Fitting an antibody to the strands of an integron cassette protein

A tyrosine, flanked by a glycine on one side and a pair of histidines on the other, marks the middle of this site on a bacterial integron gene cassette protein. The binder is an antibody Fv. All structures and outcomes described here are computed from models of the interface, and none is measured.

Target sequence: MITKIKAPVSVISVYDHKKRVFRPSAVIWEGRRYKIVKLGYHHAFRTGKTFFHVFSAASETVYFKLVLNTDNLSWEVEEISDGQAD

Starting Fv: VH: QVQLQESGPGLVKPSETLSLTCTVSGGSISTRNVLWGWIRQPPGKGLEWIGSILSSGFTNYNPSLKSRVTISVDTSKNQFSLKMNSMTAADTAVYYCARSLGYDGLTWVPLGYVSFAYWGQGTLVTVSS VL: QSALTQPPSVSGAPGQRVAISCTGSSANIGAGGDVHWYQQLPRTAPKLLIYGNDERPSGVPDRFSGSQSGTSASLVITGLQPEDEADYFCQSFDGGIEAAVFGTGTKVTVL

Folding the sequences together gives this model.
């Protein structure tokens, strides 16, 4: 089941300067910690002067669409999926 | 050389579901950092992107079609597929499967750079009562 | 806007130069999405002609070139040949709707 949300979320992220890679390593959602084990798509968009980065990433059990606001470095979750067919 | 071949019915009745399969040869569906996509072209018209999938299962769909489209991968058969519900006459088109260029050396698949380098021959799907 | 705008047709004599414009918006080409170009000969699948704004895949002659500026892109064919008579489509990514978007298509006629 895919659920569209626009809710604040905590993200533990890493920047590896040697590989020039930025990645979320874990998502904390509703009091639970989800280790990110799959990396998918990235893109960006702009609303007004603010750039947002969109990341599709998954734990073992949950898929997340995460949005980073570059003005204040805050994260939101836009979509959550538990692998259930639509 | 990677080669793609569409297969499935050429005729679908209105309101029914289209099922197409793309068989990959000369390469693996599990190739890292490539997208597998479906694109269609109504007769005499332009190209419309339907959606894409990574072999890891991440999908991206055209918003205008998203409610009725499912794309999936079967790694054991080296195939990916398109299912499109509720077909109408407006869905009559040539359907292509395609693979993107490889994006080796990148951690994320960069949707902003995706181009489709390998195409199947296309299959005409007619929606007719 | 769900499509990139191209002129419906352009024409030229053999040996001449033709240019095809591709006009997008701040949501796609103007947001840093690369522009790709496809050639489609009659009754065939599209063929990738230019990717990443200006890169040619192996086997594409250097008389094909691409460029991007602002919210627009251009495909230029120099030394036009009869086999260049085809439909040409640009493509980018629209981050606002999260979709690959194709241009409306341009028919090139060789006179």
């Amino acid at each position: 089941m895919i659920t569209k949300i626009k809710a604040p979320v905590s993200v533990i992220s890493v920047y590896d300067h040697k590989k020039r890679v930025f990645r979320p390593s874990a998502v904390i959602w509703e009091g639970r910690r989800y280790k990110i084990v799959k990396l998918g798509y990235h893109h960006a968009f702009r609303t007004g002067k603010t750039f947002f980065h969109v990341f599709s990433a998954a734990s073992e059990t949950v898929y997340f669409k995460l949005v980073l606001n570059t003005d204040n470095l805050s994260w939101e979750v836009e979509e959550i999926s538990d692998g259930q067919a639509d | 050389q990677v080669q793609l071949q569409e297969s499935g019915p050429g005729l679908v009745k209105p309101s029914e579901t289209l099922s197409l399969t793309c068989t990959v040869s000369g390469g693996s569906i599990s190739t890292r950092n490539v997208l597998w996509g479906w694109i269609r072209q109504p007769p005499g018209k332009g190209l419309e992107w339907i959606g894409s999938i990574l072999s890891s299962g991440f999908t991206n769909y055209n918003p205008s079609l998203k409610s009725r489209v499912t794309i999936s991968v079967d790694t054991s058969k080296n195939q990916f597929s398109l299912k499109m519900n509720s077909m109408t006459a407006a869905d009559t088109a040539v359907y292509y499967c395609a693979r993107s260029l490889g994006y080796d050396g990148l951690t994320w698949v960069p949707l902003g750079y995706v181009s489709f380098a390998y195409w199947g021959q296309g299959t005409l799907v007619t929606v007719s009562s | 806007q769900s499509a990139l705008t191209q002129p419906p047709s352009v024409s030229g004599a053999p040996g001449q130069r033709v240019a095809i414009s591709c006009t997008g918006s701040s949501a796609n080409i103007g947001a840093g999405g690369d522009v790709h170009w496809y050639q489609q000969l009659p009754r065939t699948a599209p063929k990738l002609l230019i990717y990443g704004n200006d890169e040619r895949p192996s086997g594409v002659p250097d008389r094909f070139s691409g460029s991007q500026s602002g919210t627009s892109a251009s495909l230029v064919i120099t030394g036009l040949q009869p086999e260049d008579e085809a439909d040409y489509f640009c493509q980018s990514f629209d981050g606002g709707i999260e979709a690959a978007v194709f241009g409306t298509g341009t028919k090139v006629t060789v006179l």

Heavy-chain residues carry the prefix H:, light-chain residues L:, and target residues none. Numbering is sequential along each chain and follows no antibody scheme. At the start, CDR-H3 runs beside the strand bearing Gly40, Tyr41 and His42, CDR-H2 lies against Tyr41, and CDR-L3 reaches His43. Each mutant is made from, and compared with, the working design, meaning the best so far.

The first mutant is L:Glu98Gln, in CDR-L3. The glutamate rests against His43, hydrogen-bonds to it and forms a salt bridge with Lys65, although the like-charged Glu78 is close. The edit is predicted to be harmful. No reliable binding pose emerges. Glutamine keeps the shape but drops the charge, so the attraction to Lys65 probably outweighs any repulsion from Glu78.

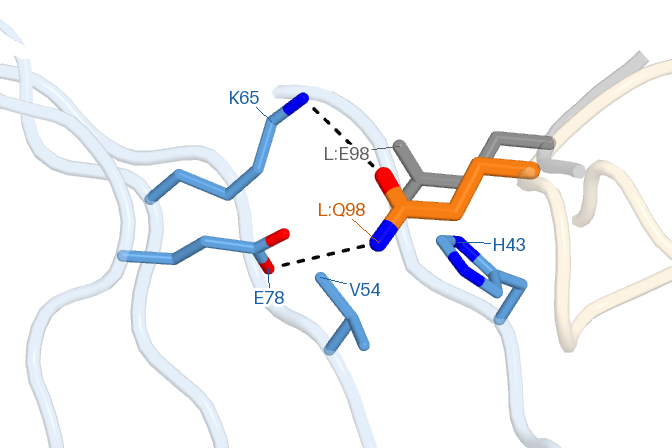
L:Glu98Gln near His43, Lys65 and Glu78, with the old side chain gray, the new one orange and target residues blue. Each close-up shows one of several predicted models, with close polar atoms joined by dashes; the description keeps to bonds found in a majority of the models.

H:Leu35Val shortens a CDR-H1 side chain that leans on Tyr41. This is predicted to be harmless, though it brings no gain, and the leucine stays. Valine makes no consistent contact with the target, which suggests that this touch on the tyrosine contributes little.

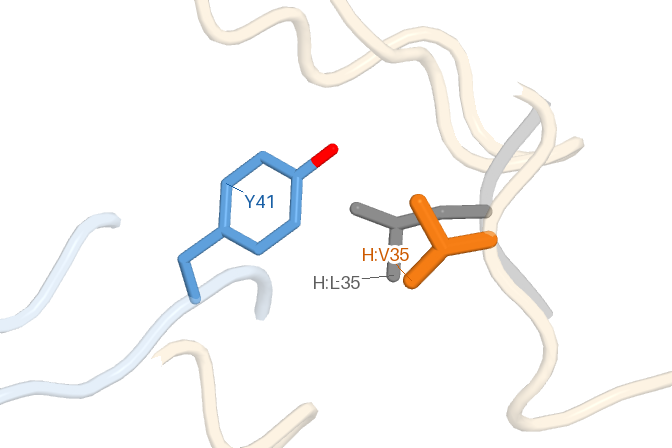
H:Leu35Val beside Tyr41.

In CDR-H3, H:Pro110Glu replaces a proline that only grazes His42. The mutant is expected to enhance affinity and becomes the working design. The glutamate lies against His42 and hydrogen-bonds to it. A carboxylate is a natural partner for an imidazole NH, and this added side-chain bond is the likely source of the gain.

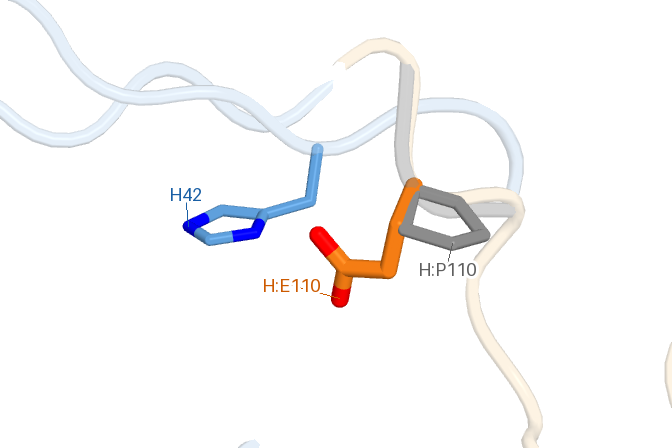
H:Pro110Glu beside His42.

H:Ser56Phe puts a large ring in CDR-H2, where the serine makes a backbone hydrogen bond to Tyr63. Affinity is expected to fall sharply, and the model cannot place the antibody with confidence. The ring may crowd the nearby strand or distort the loop.

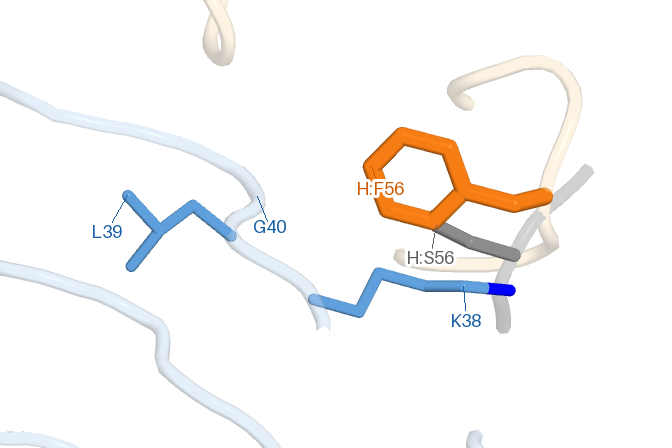
H:Ser56Phe near Lys38, Leu39 and Gly40.

H:Ser56Asn + H:Glu110Ser + H:Leu111Phe alters the same serine, the glutamate bonded to His42, and a leucine that touches Tyr41 and His43 while its backbone pairs with His42. The combination is predicted to be very harmful. It yields no dependable pose. Serine may be too short to reach the histidine and the other replacements too bulky, but their effects cannot be separated.

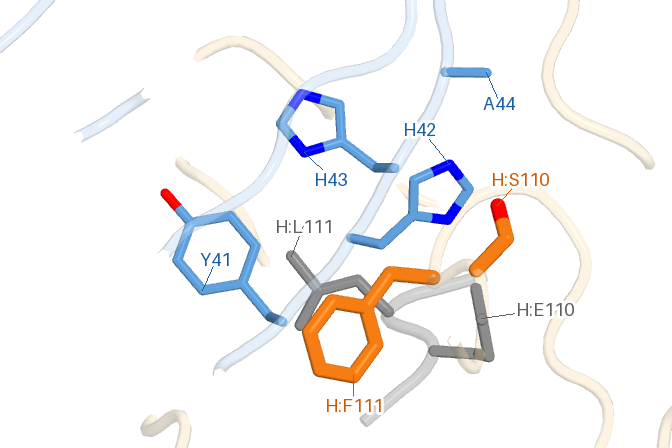
H:Glu110Ser and H:Leu111Phe along Tyr41, His42, His43 and Ala44.

H:Ser56Ala + L:Phe93Leu removes the hydroxyl from the serine bonded to Tyr63 and trims a CDR-L3 ring that rests on His43. A large loss of affinity is expected, again with the pose uncertain. Alanine cannot crowd anything, so the cause may be the missing hydroxyl, the loss of aromatic contact with His43, or both.

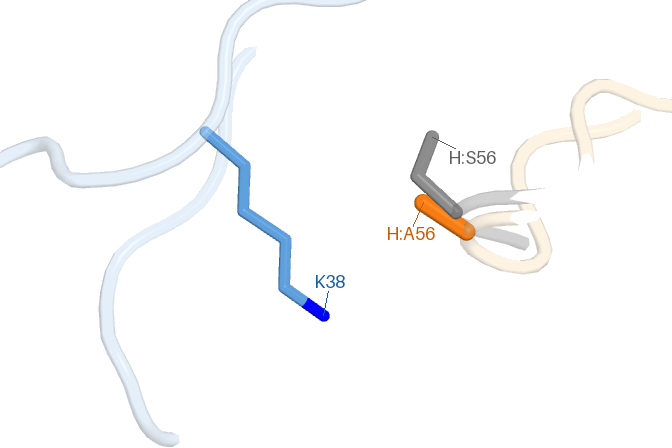
H:Ser56Ala near Lys38, overlaid on the earlier design's pose.

Next comes H:Phe58Tyr + H:Val109Tyr + H:Leu111Arg. The CDR-H2 phenylalanine spreads across the stretch from Lys38 to Tyr41, the target's Ser56 to Ala58, and Tyr63, with a backbone hydrogen bond to Tyr41. H:Val109 pairs its backbone with Gly40 and His42, H:Leu111 pairs with His42, and both touch Tyr41. These edits are predicted to be strongly harmful, leaving no well-defined complex. Each adds size and polarity around the tyrosine, and any could disturb the fit.

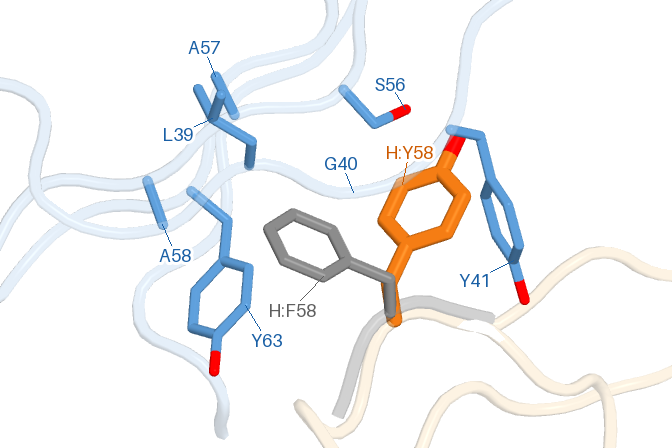
H:Phe58Tyr among Leu39, Gly40, Tyr41 and Tyr63, overlaid on the earlier design's pose.

L:Ala31Asp adds a charge at a CDR-L1 position with no regular target contact. The mutant is expected to reduce affinity greatly. Its pose is unresolved, and the contacts offer no explanation.

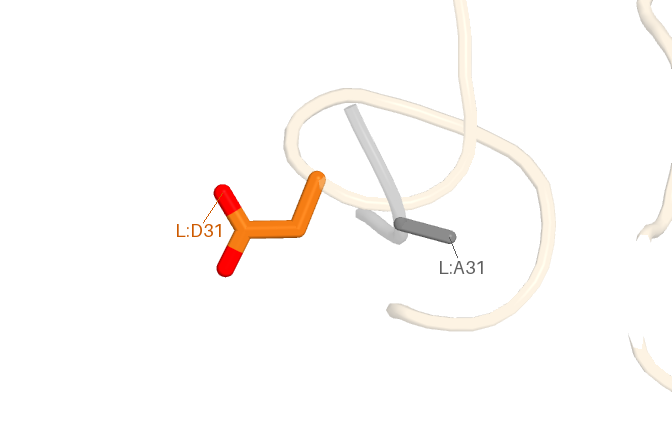
L:Ala31Asp overlaid on the earlier design's pose, with no target residue close enough to draw.

H:Thr107Lys changes a CDR-H3 residue that sits against Val21 and Leu39. It is predicted to be very harmful, and no convincing pose is found. A long, charged side chain is probably a poor match for this small hydrophobic patch.

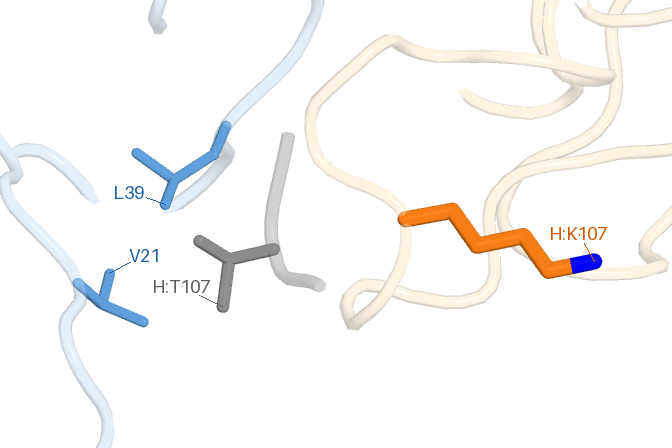
H:Thr107Lys near Val21 and Leu39, overlaid on the earlier design's pose.

H:Thr107Pro replaces the same threonine on Val21 and Leu39. This edit is predicted to be helpful and joins the working design. Proline keeps both partners, while the neighbouring H:Trp108 gains contact with Val21 and leaves Pro24 and Gly40. The compact, nonpolar ring plausibly suits the patch and may also stiffen the loop.

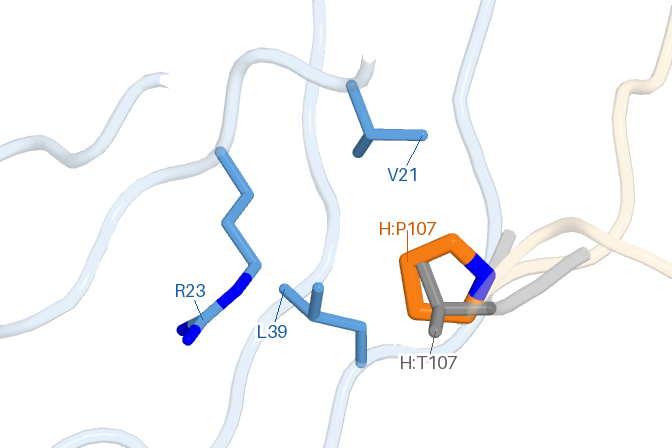
H:Thr107Pro with Val21, Arg23 and Leu39.

H:Glu110Phe exchanges the glutamate that touches and bonds to His42 for an aromatic ring. The expected result is a steep drop in affinity, with no trustworthy pose. Since the original proline also lacked that bond, the bulk of the ring probably adds to the damage.

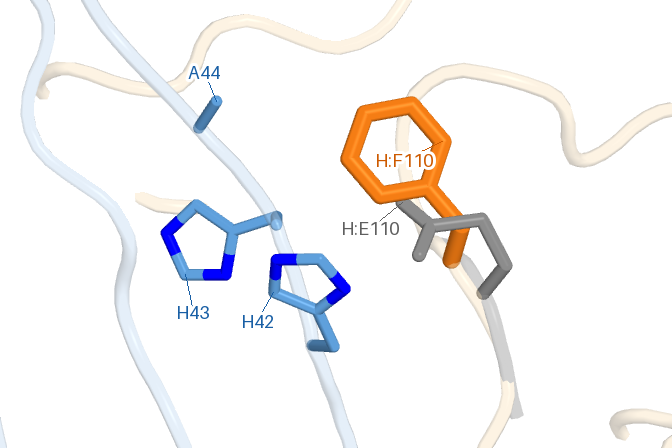
H:Glu110Phe near His42, His43 and Ala44.

H:Thr59Glu + H:Glu110Gln charges a CDR-H2 residue that brushes Tyr41 and neutralizes the partner of His42. The pair is predicted to be very harmful. H:Glu59 still only brushes Tyr41, and H:Gln110 touches His42 without the hydrogen bond. Elsewhere H:Trp108 picks up Phe22 and Arg23, while the framework residue H:Lys66 loses its salt bridge with Glu79. The lost polar interactions may account for the result, though neither edit is tested alone.

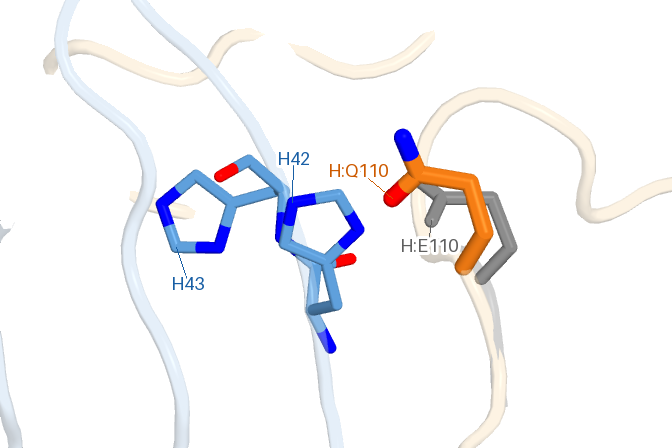
H:Glu110Gln beside His42 and His43.

H:Trp108Tyr + H:Gly112Arg + L:Gly30Glu spans CDR-H3 and CDR-L1. The tryptophan contacts Val21, Leu39, Tyr41, His42 and Phe55, whereas neither glycine has a lasting partner on the target. Together the edits are expected to enhance affinity, and all are carried forward. The tyrosine keeps the tryptophan's partners except Val21, H:Arg112 lies along His43 and Ala44, and L:Glu30 forms a salt bridge with Arg46. The interface thus extends further along the strand, a likely benefit that cannot be credited to any single edit.

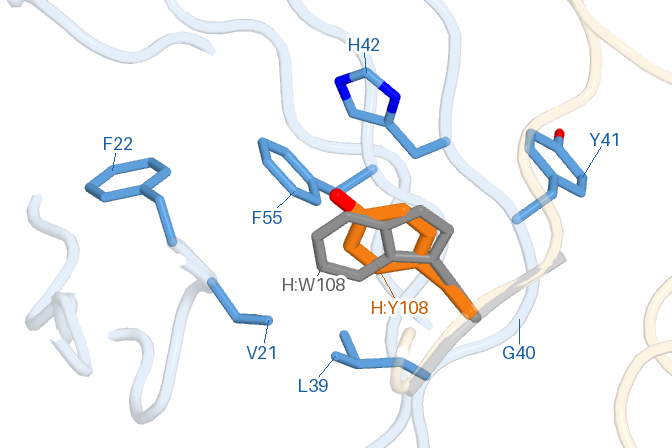
H:Trp108Tyr among Val21, Leu39, Tyr41, His42 and Phe55.

H:Leu54Gln makes a CDR-H2 side chain polar where it covers Gly40. The prediction is that this is very harmful, and the antibody finds no settled pose. Glycine leaves a flat stretch of backbone exposed, which leucine may cover better than an amide that prefers water.

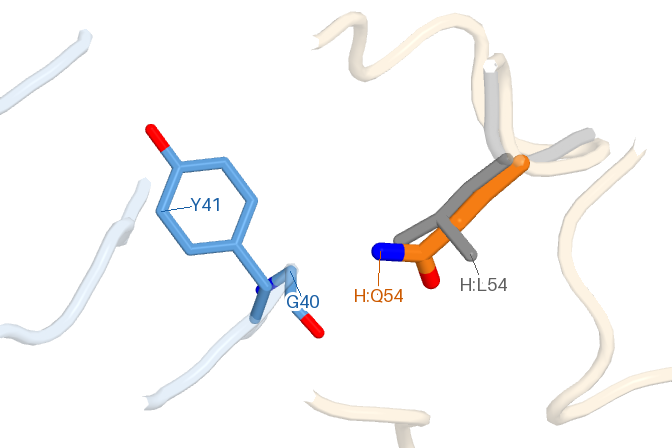
H:Leu54Gln near Gly40 and Tyr41, overlaid on the earlier design's pose.

H:Phe58Tyr + H:Glu110Gln adds a hydroxyl to the ring now lying on Lys38, Leu39, Gly40, Ser56, Ala57 and Tyr63, and removes the charge facing His42. Affinity is expected to be much reduced. No secure pose results. The hydroxyl may lack room or a partner, but the glutamine has already appeared in a poorly performing mutant and could be responsible.

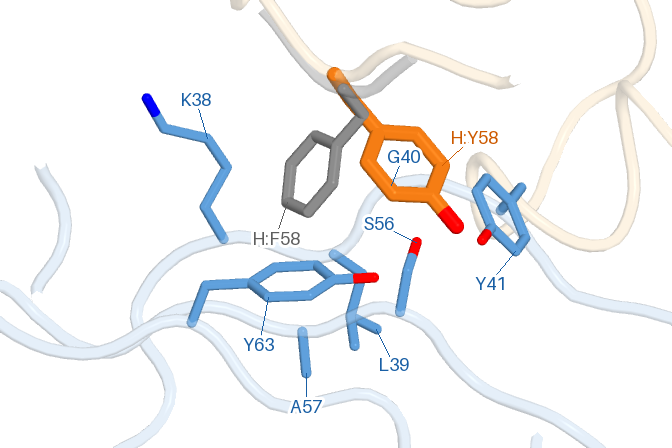
H:Phe58Tyr among Lys38, Leu39, Gly40 and Tyr63, overlaid on the earlier design's pose.

H:Phe58Tyr + H:Val109Thr + H:Glu110Val changes that same ring, the valine whose backbone pairs with Gly40 and His42, and the glutamate bonded to His42. This set is predicted to be severely harmful, with the complex again poorly defined. Valine cannot supply the glutamate's hydrogen bond. Every mutant containing H:Phe58Tyr has fared badly, which casts suspicion on the hydroxyl without isolating it.

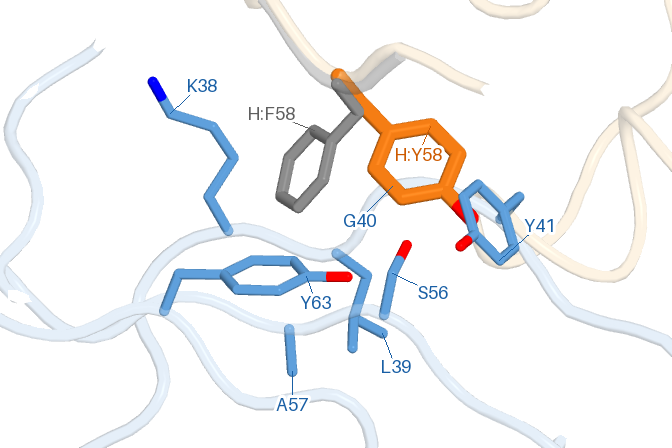
H:Phe58Tyr near Gly40, Tyr41, Ser56 and Ala57, overlaid on the earlier design's pose.

H:Leu54Ile swaps the leucine over Gly40 for its isomer. It is expected to reduce affinity greatly and gives no credible pose. Hydrophobicity alone therefore seems insufficient. Isoleucine branches closer to the backbone and glutamine has a polar tip, so the position probably needs both the shape and the nonpolar surface of leucine.

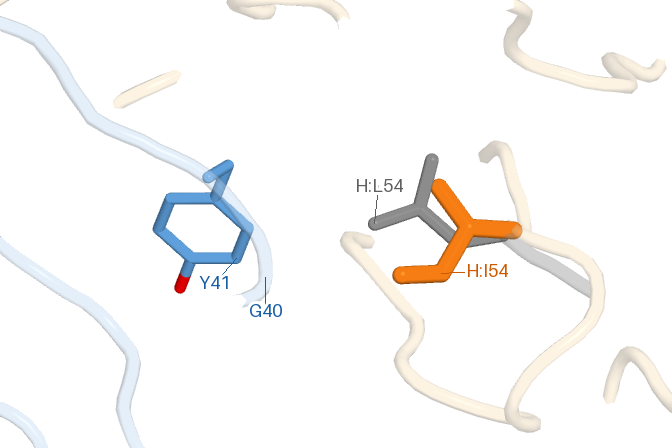
H:Leu54Ile near Gly40 and Tyr41, overlaid on the earlier design's pose.

H:Tyr103Asp + L:Ala31Asp replaces a CDR-H3 tyrosine that has no steady partner on the target and an alanine that now skims Ala44 and Phe51. The mutant is predicted to be helpful, and both edits enter the working design. H:Asp103 stays clear of the target, L:Asp31 lies against Arg46 and Phe51 and forms a salt bridge with Arg46, and H:Val109 regains contact with Tyr41. L:Ala31Asp alone was predicted to be very harmful in an earlier background. The intervening edits may have brought CDR-L1 within reach of Arg46, or H:Tyr103Asp may contribute indirectly.

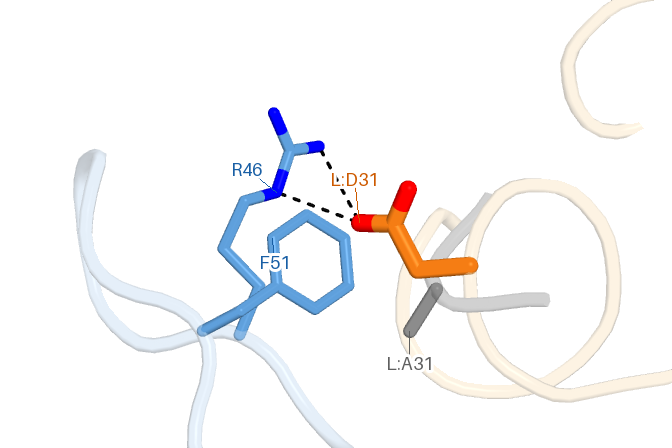
L:Ala31Asp with Arg46 and Phe51.

That mutant is the best design overall. It carries H:Tyr103Asp + H:Thr107Pro + H:Trp108Tyr + H:Pro110Glu + H:Gly112Arg + L:Gly30Glu + L:Ala31Asp, has a confidently modelled interface, and is predicted to bind far better than the starting Fv.

Final Fv: VH: QVQLQESGPGLVKPSETLSLTCTVSGGSISTRNVLWGWIRQPPGKGLEWIGSILSSGFTNYNPSLKSRVTISVDTSKNQFSLKMNSMTAADTAVYYCARSLGDDGLPYVELRYVSFAYWGQGTLVTVSS VL: QSALTQPPSVSGAPGQRVAISCTGSSANIEDGGDVHWYQQLPRTAPKLLIYGNDERPSGVPDRFSGSQSGTSASLVITGLQPEDEADYFCQSFDGGIEAAVFGTGTKVTVL

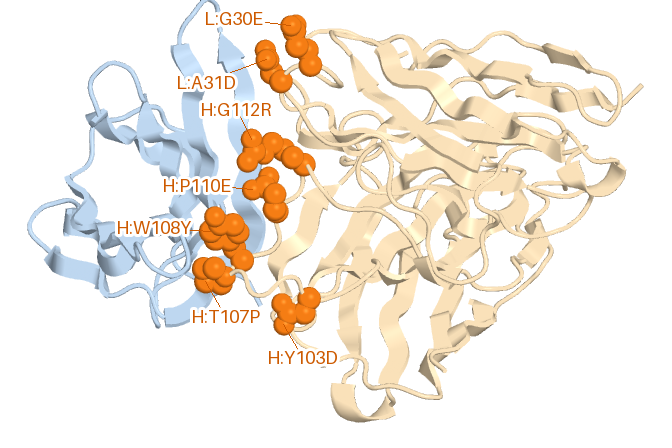
The whole final complex, with the target pale blue, the binder pale orange and side chains that differ from the start as orange spheres.

For this target, the predictions favor a CDR-H3 that pairs its backbone with Gly40 and His42 through H:Val109 and H:Leu111. Around that pairing they favor a compact, nonpolar residue at H:107 for Val21 and Leu39, an aromatic ring at H:108 for Leu39, His42 and Phe55, and glutamate at H:110 for His42. CDR-H2 does best with leucine at H:54, serine at H:56 and phenylalanine at H:58, although the last is only ever changed alongside other residues. The contact of H:Leu35 with Tyr41 appears dispensable.

Further along the strand, the favored design keeps L:Phe93 and H:Arg112 on His43 and meets the target's basic residues with acids: L:Glu98 for Lys65, and L:Glu30 and L:Asp31 for Arg46, the aspartate being favorable only in the final context. The predictions argue against bulky rings at H:56 or H:110, lysine on the Val21 patch, polar or β-branched replacements over Gly40, and removal of the charge that faces Lys65.